The target is small ribosomal subunit protein uS5, with the sequence: MLGIRRVARVMAGGRRFNFSVCMVLGDKKGRVGVGLGKAADTQLAIEKASRAAKRHMITLDLTKTNSIKRNISAKYCASVVEIRPSPGRGLVAGSAVRSVLELAGVTDVTAKILSRSHNSINNARAAMKALSTIVKN

The starting design is a 72-residue minibinder: MFPIKLSDGTDVRVFVKSDVTDFEEQQEIAAKLFDDLTKKFLKEGVRKIEFIQIFKDKNGNLREKRATVYGN

This is the structural model for those sequences.
Amino acid sequence: MLGIRRVARVMAGGRRFNFSVCMVLGDKKGRVGVGLGKAADTQLAIEKASRAAKRHMITLDLTKTNSIKRNISAKYCASVVEIRPSPGRGLVAGSAVRSVLELAGVTDVTAKILSRSHNSINNARAAMKALSTIVKN
Amino acid sequence: MFPIKLSDGTDVRVFVKSDVTDFEEQQEIAAKLFDDLTKKFLKEGVRKIEFIQIFKDKNGNLREKRATVYGN
Repeated sequence: MLGIRRVARVMAGGRRFNFSVCMVLGDKKGRVGVGLGKAADTQLAIEKASRAAKRHMITLDLTKTNSIKRNISAKYCASVVEIRPSPGRGLVAGSAVRSVLELAGVTDVTAKILSRSHNSINNARAAMKALSTIVKN
Repeated sequence: MFPIKLSDGTDVRVFVKSDVTDFEEQQEIAAKLFDDLTKKFLKEGVRKIEFIQIFKDKNGNLREKRATVYGN
């Protein structure tokens, strides 16, 4: 219980901690969702992220090889992500962007983080925004 | 797509960060988050849960720590 007491003491010192939870849901078959939850309580942050990820779940229009049909890009806050087809190279992507693409079942793409942002959550959300332009009807 | 039912074919990957700076507190919070996450999704029958803690180590370097739980 020492950790809980420390968190409570810091909060009583005039700051409330916020927990940022970025949740990626995917079936590796073209369905992926990303949700963000922020809260001062761990269970609440998880619930918010889960509801958002389920609500924003999309089904991607992938090629026969589980790649994408065209270059896509998006900006989310300071994060800028570009994803392009790269046949025969498998999945080339860093960190949180890789997690989104892996759980979506996407391969044979190269993703670049064009911004200087190291914010993994924003990078994942930028990737999701780009993927939202190639959804199935 | 409403409502989305998760199944044993679904993977979950979670990235967590907080503004807690004390290393020991970060690890305790991560353990609680991992436990809460596991309880939630094992009941839903998901295939795999990957937990990725993003934290600064004692030297200030950004690190990632991974834990994995398989469903069912």

The site centres on a target β-strand running from F19 to G26. The binder lays its first strand alongside it, making backbone hydrogen bonds to target S20, C22 and V24. On one side, the binder's helix meets target T42, Q43, I46 and E47; on the other, side chains of its strand reach target A96, S99, E102, L103 and I121.

All structures here are computed, as is every verdict on whether a mutation helps, harms or leaves binding unchanged; none is measured. Each variant is built on and compared with the reference, the best design so far.

V20A ranks far better than the starting design and becomes the reference. This binder loop residue rests against target F17 as either valine or alanine. The gains appear along the binder's strand, where F15, V16 and K17 pick up contacts with target S120, V21 and S20, respectively. The smaller side chain may let the paired strands settle more closely.

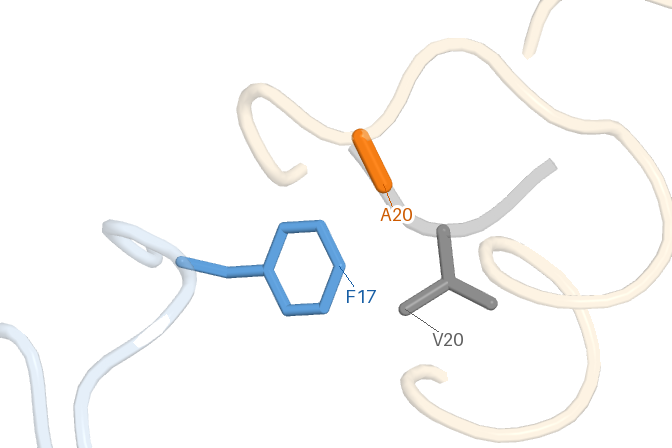
V20A beside target F17, with the old side chain in gray, the new one in orange and the target in blue. Only one of the repeated predictions is pictured each time, with dashes for its possible hydrogen bonds; the description keeps to bonds found in a majority of the models.

With L33E, the modelled interaction gets much weaker. Leucine in the binder's helix touches target T42 and I46, whereas glutamate loses I46 and lies near target D41. Trading a hydrophobic contact for an encounter between negative charges probably explains the loss, and leucine stays.

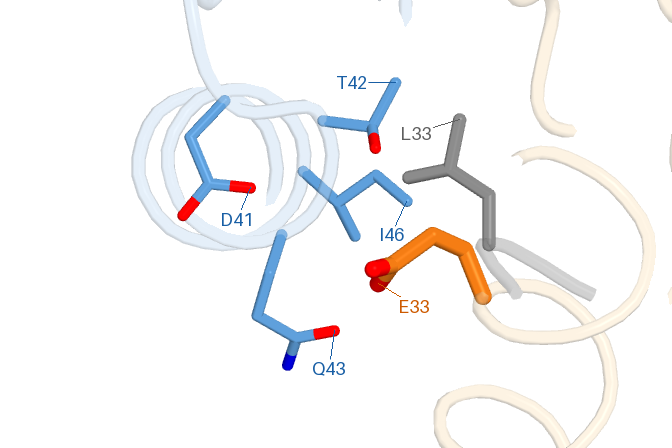
L33E with target D41, T42, Q43 and I46, the old binder overlaid on the new pose.

K5D leaves the ranking about where it was and is not adopted. Neither side chain makes a lasting target contact from this binder loop, which may be why a charge reversal matters so little.

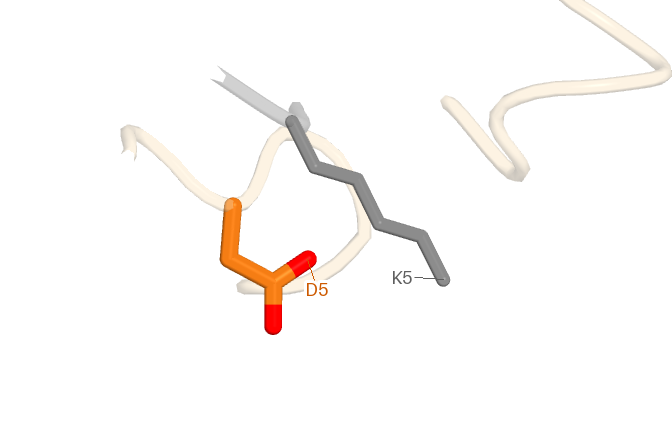
K5D, with the old binder overlaid on the new pose and no target residue near enough to draw.

V16I is expected to have little effect on affinity, so the reference stands. Both residues lean on target V21 from the binder's first strand. The extra methylene seems to fit without finding a new partner.

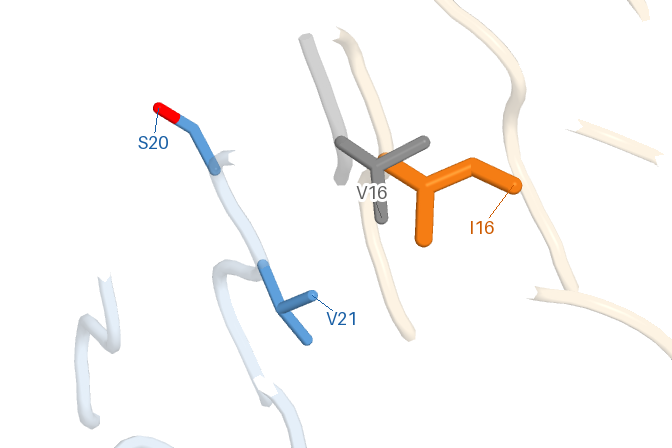
V16I beside target S20 and V21.

Q27I+A31M+R47H is far less likely to bind, by the model, and is set aside. In the binder's helix, position 27 has no persistent target contact before or after, and methionine at 31 loses alanine's faint touch on target R5 and V7. Binder K32 also parts from target V7. In a binder loop, histidine at 47 removes a positive charge near target K28, which would ordinarily help. These modest changes do not explain so large a drop or single out a mutation.

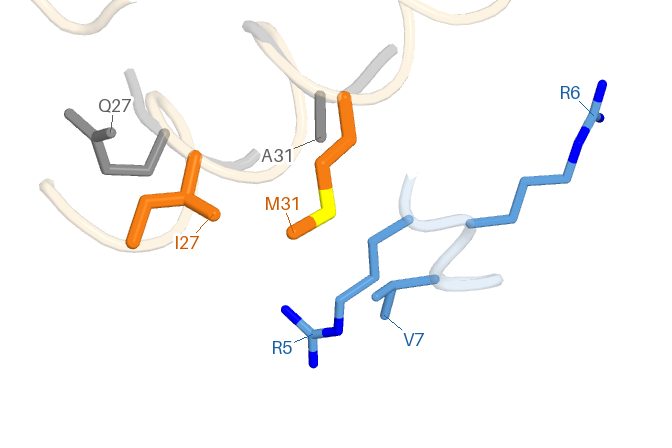
Q27I+A31M with target R5, R6 and V7.

E64Q ranks level with the reference and is not kept. Glutamate on the binder's third strand hydrogen-bonds to target S120, which glutamine only grazes. That bond appears to contribute little, as is common for polar groups that water can satisfy instead.

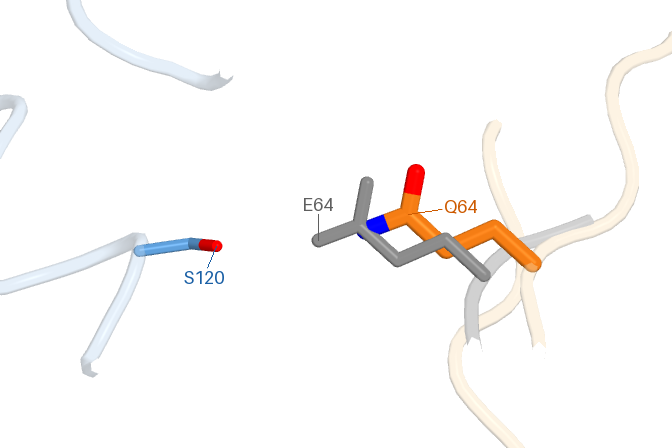
E64Q next to target S120.

D11P strengthens the modelled interaction and joins V20A in the reference. Proline in this binder loop keeps the contact with target L103 but gives up a backbone hydrogen bond to target G26 and a salt bridge to target K28. Its surroundings also shift: binder I4 gains target L25 and G26, binder L6 leaves target L25 and K54, and binder R13 redirects its hydrogen bond to the backbone of target S99. Proline restricts backbone rotation and may favor a loop shape worth more than the polar bonds surrendered.

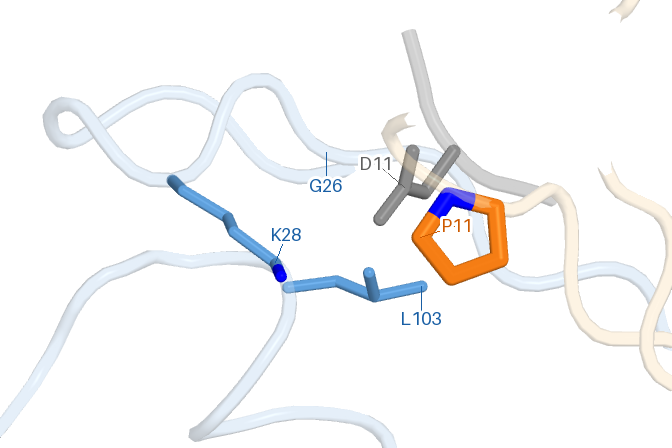
D11P among target G26, K28 and L103.

F15Q is expected to reduce affinity sharply and is discarded. The binder strand keeps its backbone bond to target C22, but glutamine replaces none of the ring's contacts with target V24, A96, S99 and S120. Nearby, binder K17 loses its packing against target S20 and I121. Strand pairing apparently needs the support of a large nonpolar side chain here.

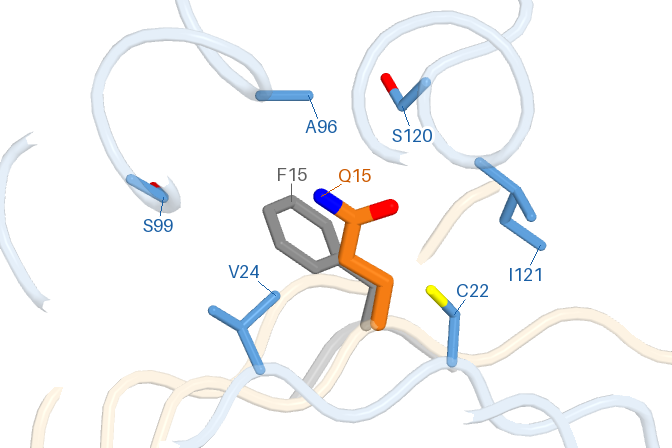
F15Q with target C22, V24, A96, S99, S120 and I121.

P11D+K17Q+L33M ranks worse, leaving the reference unchanged. Aspartate restores the binder loop's bonds to target G26 and K28, while binder I4 loses target L25 and G26. On the strand, glutamine keeps the backbone bond to target S20 but loses the packing there and at target I121. In the helix, methionine exchanges target I46 for F19. Undoing the favorable proline probably contributes, though the three effects cannot be separated.

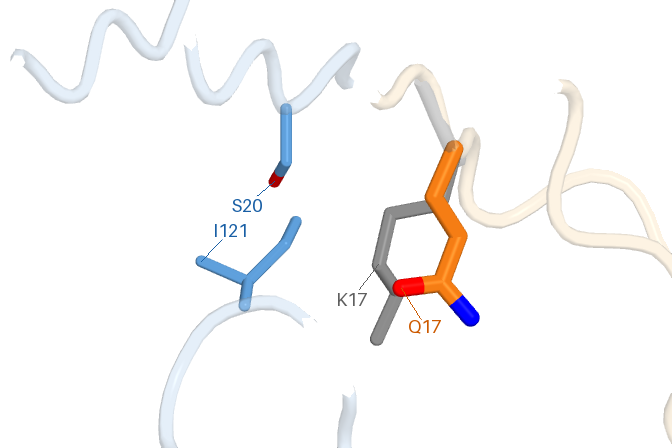
K17Q beside target S20 and I121.

K40N makes no appreciable difference to predicted binding and is not carried forward. Lysine in the binder's helix lies against target I46 and forms a salt bridge with target E47; the shorter asparagine hydrogen-bonds to target Q43 instead. The two arrangements seem to be of similar value.

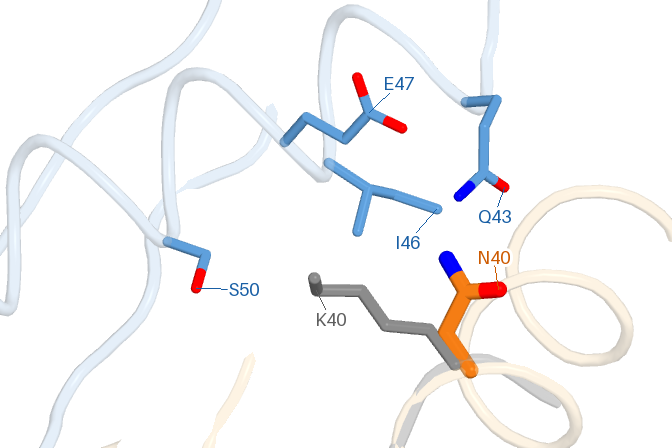
K40N with target Q43, I46, E47 and S50.

With K17E, the modelled interaction holds steady, and the reference keeps lysine. Glutamate preserves the binder strand's backbone bond to target S20 and its contact with target I121, although packing against S20 is lost. Those retained contacts may matter more than the sign of the charge.

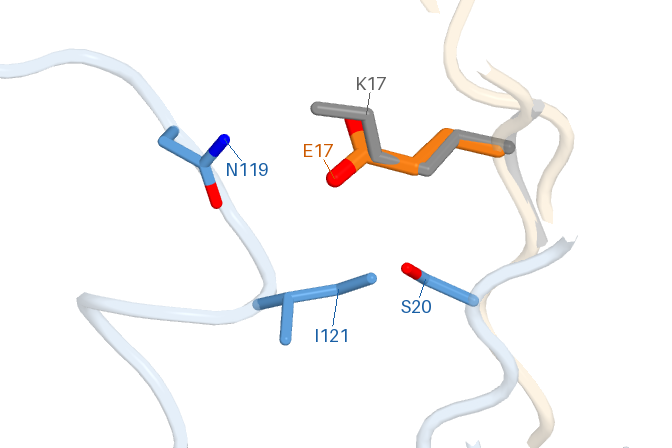
K17E near target S20, N119 and I121.

I4Y+T10V+L33Q ranks far worse and is dropped. Isoleucine at binder loop position 4 nestles among target L25, G26, D27, R31 and M57, of which tyrosine retains only M57. Valine at loop position 10 gains target D27, while glutamine in the helix keeps target T42 but loses I46. Poorer packing at 4 and 33 is a plausible cause, with neither isolated. All three replacements of binder L33 lose target I46, and all occur in variants that rank lower.

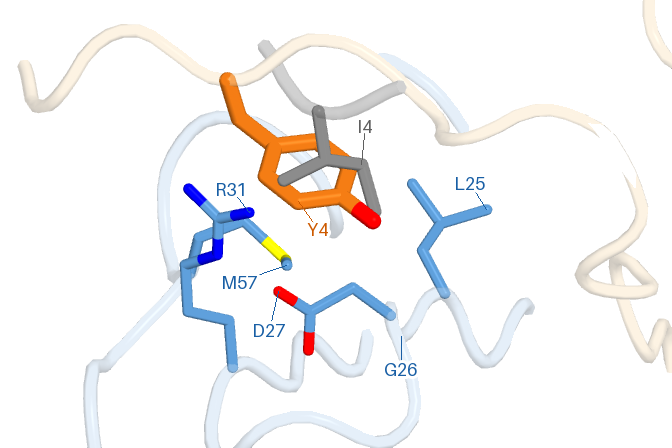
I4Y with target L25, G26, D27, R31 and M57, the old binder overlaid on the new pose.

D19G makes binding less likely, by the model, so aspartate remains. In the loop after the binder's first strand, aspartate touches target F17 and N18 and hydrogen-bonds to both the backbone and side chain of N18. Glycine keeps only the bond between backbones. The missing side chain, perhaps with added flexibility, probably loosens this end of the pairing.

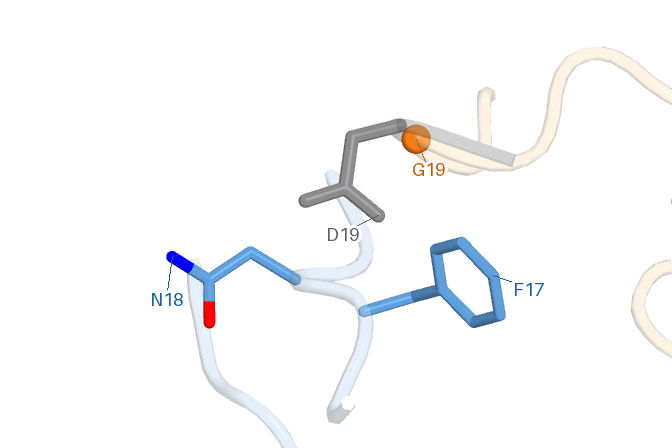
D19G beside target F17 and N18.

For P3Y+V14L+E28I, predicted affinity falls steeply, and none of the mutations is kept. Binder P3 touches target K54 and M57 and makes a backbone hydrogen bond to target R31. Tyrosine holds none of these, and neighbouring binder I4 loses much of its packing. Leucine on the strand adds target V21 to M23, and isoleucine in the helix adds target V10 to V7. Release of the binder's N-terminal loop may outweigh these additions, although they could carry costs of their own.

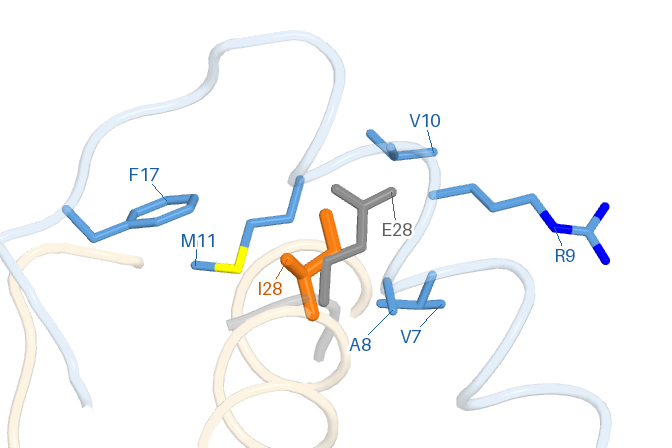
E28I with target V7, A8, R9, V10, M11 and F17.

S18V greatly weakens the modelled interaction and is rejected. Either residue touches target F19 from the end of the binder's first strand. Farther away, binder R13 loses its hydrogen bond to target S99 and its packing against target E102, while the loop before the strand gains contacts. A branched side chain may shift the strand, but the local contacts leave the penalty unexplained.

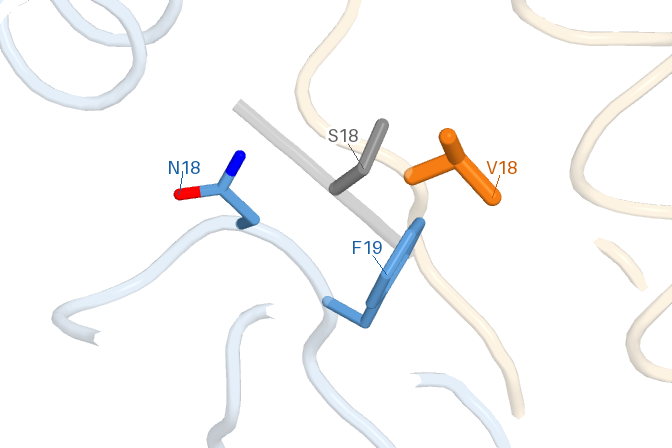
S18V next to target N18 and F19.

K32S ranks worse, and lysine is retained. Its long side chain reaches from the binder's helix to target T42, which serine scarcely meets. Binder E28 and L62 also lose target V7 and H118, respectively. Reach may therefore be what this position supplies.

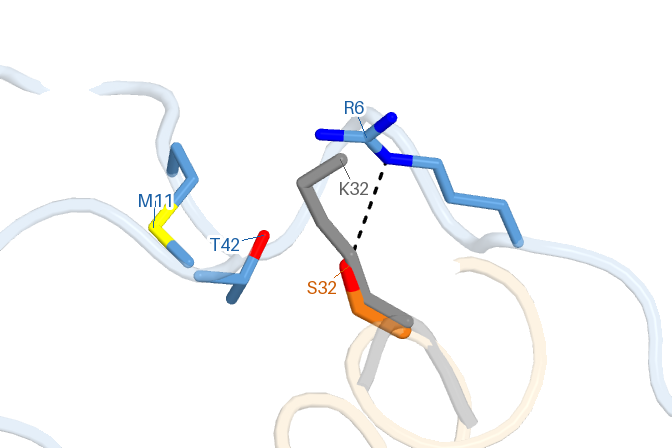
K32S with target R6, M11 and T42.

F2E+S18I+D19Q is predicted to bind far more weakly and goes no further. Glutamate in the binder's N-terminal loop trades phenylalanine's packing against target L25 and K54 for a backbone hydrogen bond to target R31. Isoleucine still touches target F19, while glutamine keeps only the backbone pairing with target N18. The changes at binder positions 18 and 19 echo S18V and D19G, so several penalties may be combining.

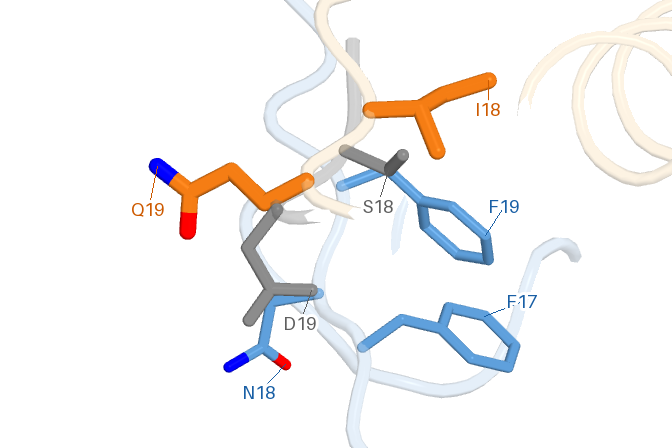
S18I+D19Q beside target F17, N18 and F19.

V12Y ranks far below the reference, which keeps valine. Both side chains contact target M23 and L25 from the binder's strand, but with tyrosine, adjacent binder R13 loses its hydrogen bond to the backbone of target S99. The bulky ring may fit this hydrophobic patch only by disturbing the strand.

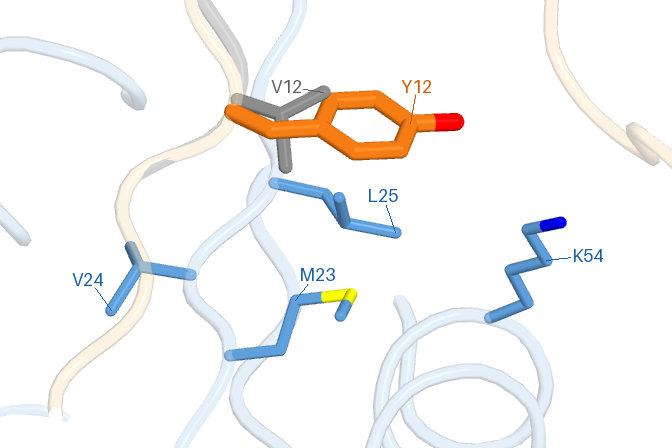
V12Y with target M23, V24, L25 and K54.

K5D+D36E+L37V is expected to enhance affinity and becomes the reference. In the binder's helix, the longer glutamate keeps aspartate's contacts with target T42 and Q43 and adds a hydrogen bond to the Q43 backbone. Valine maintains the contact with target I46, and binder position 5 still has no steady partner. Elsewhere, binder F2 gains target M23 as binder V14 loses it, and binder F41 gains target S50. Since K5D alone was neutral on an earlier reference, the helix mutations are the likelier source of the gain, though their shares are unknown.

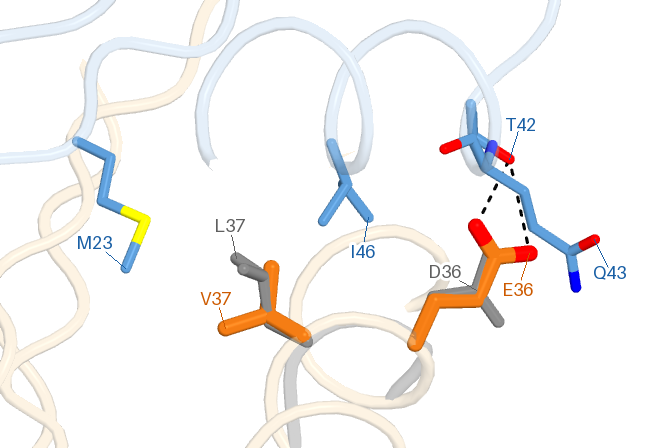
D36E+L37V with target M23, T42, Q43 and I46.

The best design overall carries K5D+D11P+V20A+D36E+L37V. It ranks far better than the start, and its interface is predicted with confidence.

Its sequence is: MFPIDLSDGTPVRVFVKSDATDFEEQQEIAAKLFDEVTKKFLKEGVRKIEFIQIFKDKNGNLREKRATVYGN

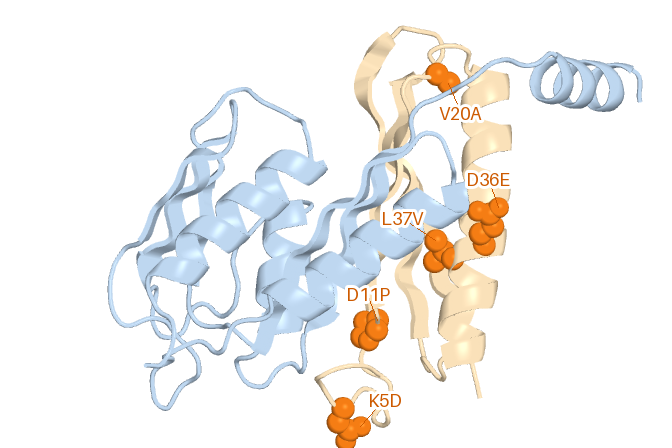
The whole final complex, with the target in pale blue, the binder in pale orange and side chains that differ from the start as orange spheres.

Against this target, the predictions favor a binder strand paired with target S20, C22 and V24 and supported by well-fitted side chains. On the binder, that means compact, nonpolar V12 against target M23 and L25, aromatic F15 against target V24, A96 and S99, and R13 reaching target S99 and E102, although that arginine was never varied. At one end of the strand, the favored binder residues are a small serine at 18, a hydrogen-bonding aspartate at 19 and alanine at 20. At the other, they are proline at 11 and, on less direct evidence, the nonpolar F2, P3 and I4.

In the binder's helix, the predictions favor leucine at 33 against target I46, a long side chain at 32, and glutamate at 36 together with valine at 37. Binder positions 5, 16, 17, 40 and 64 tolerate the single mutations tried. The changes to avoid in the binder are a bulky ring at 12, a polar replacement for the ring at 15, β-branching at 18, loss of aspartate's hydrogen bonds at 19, and a negative charge at 33 beside target D41.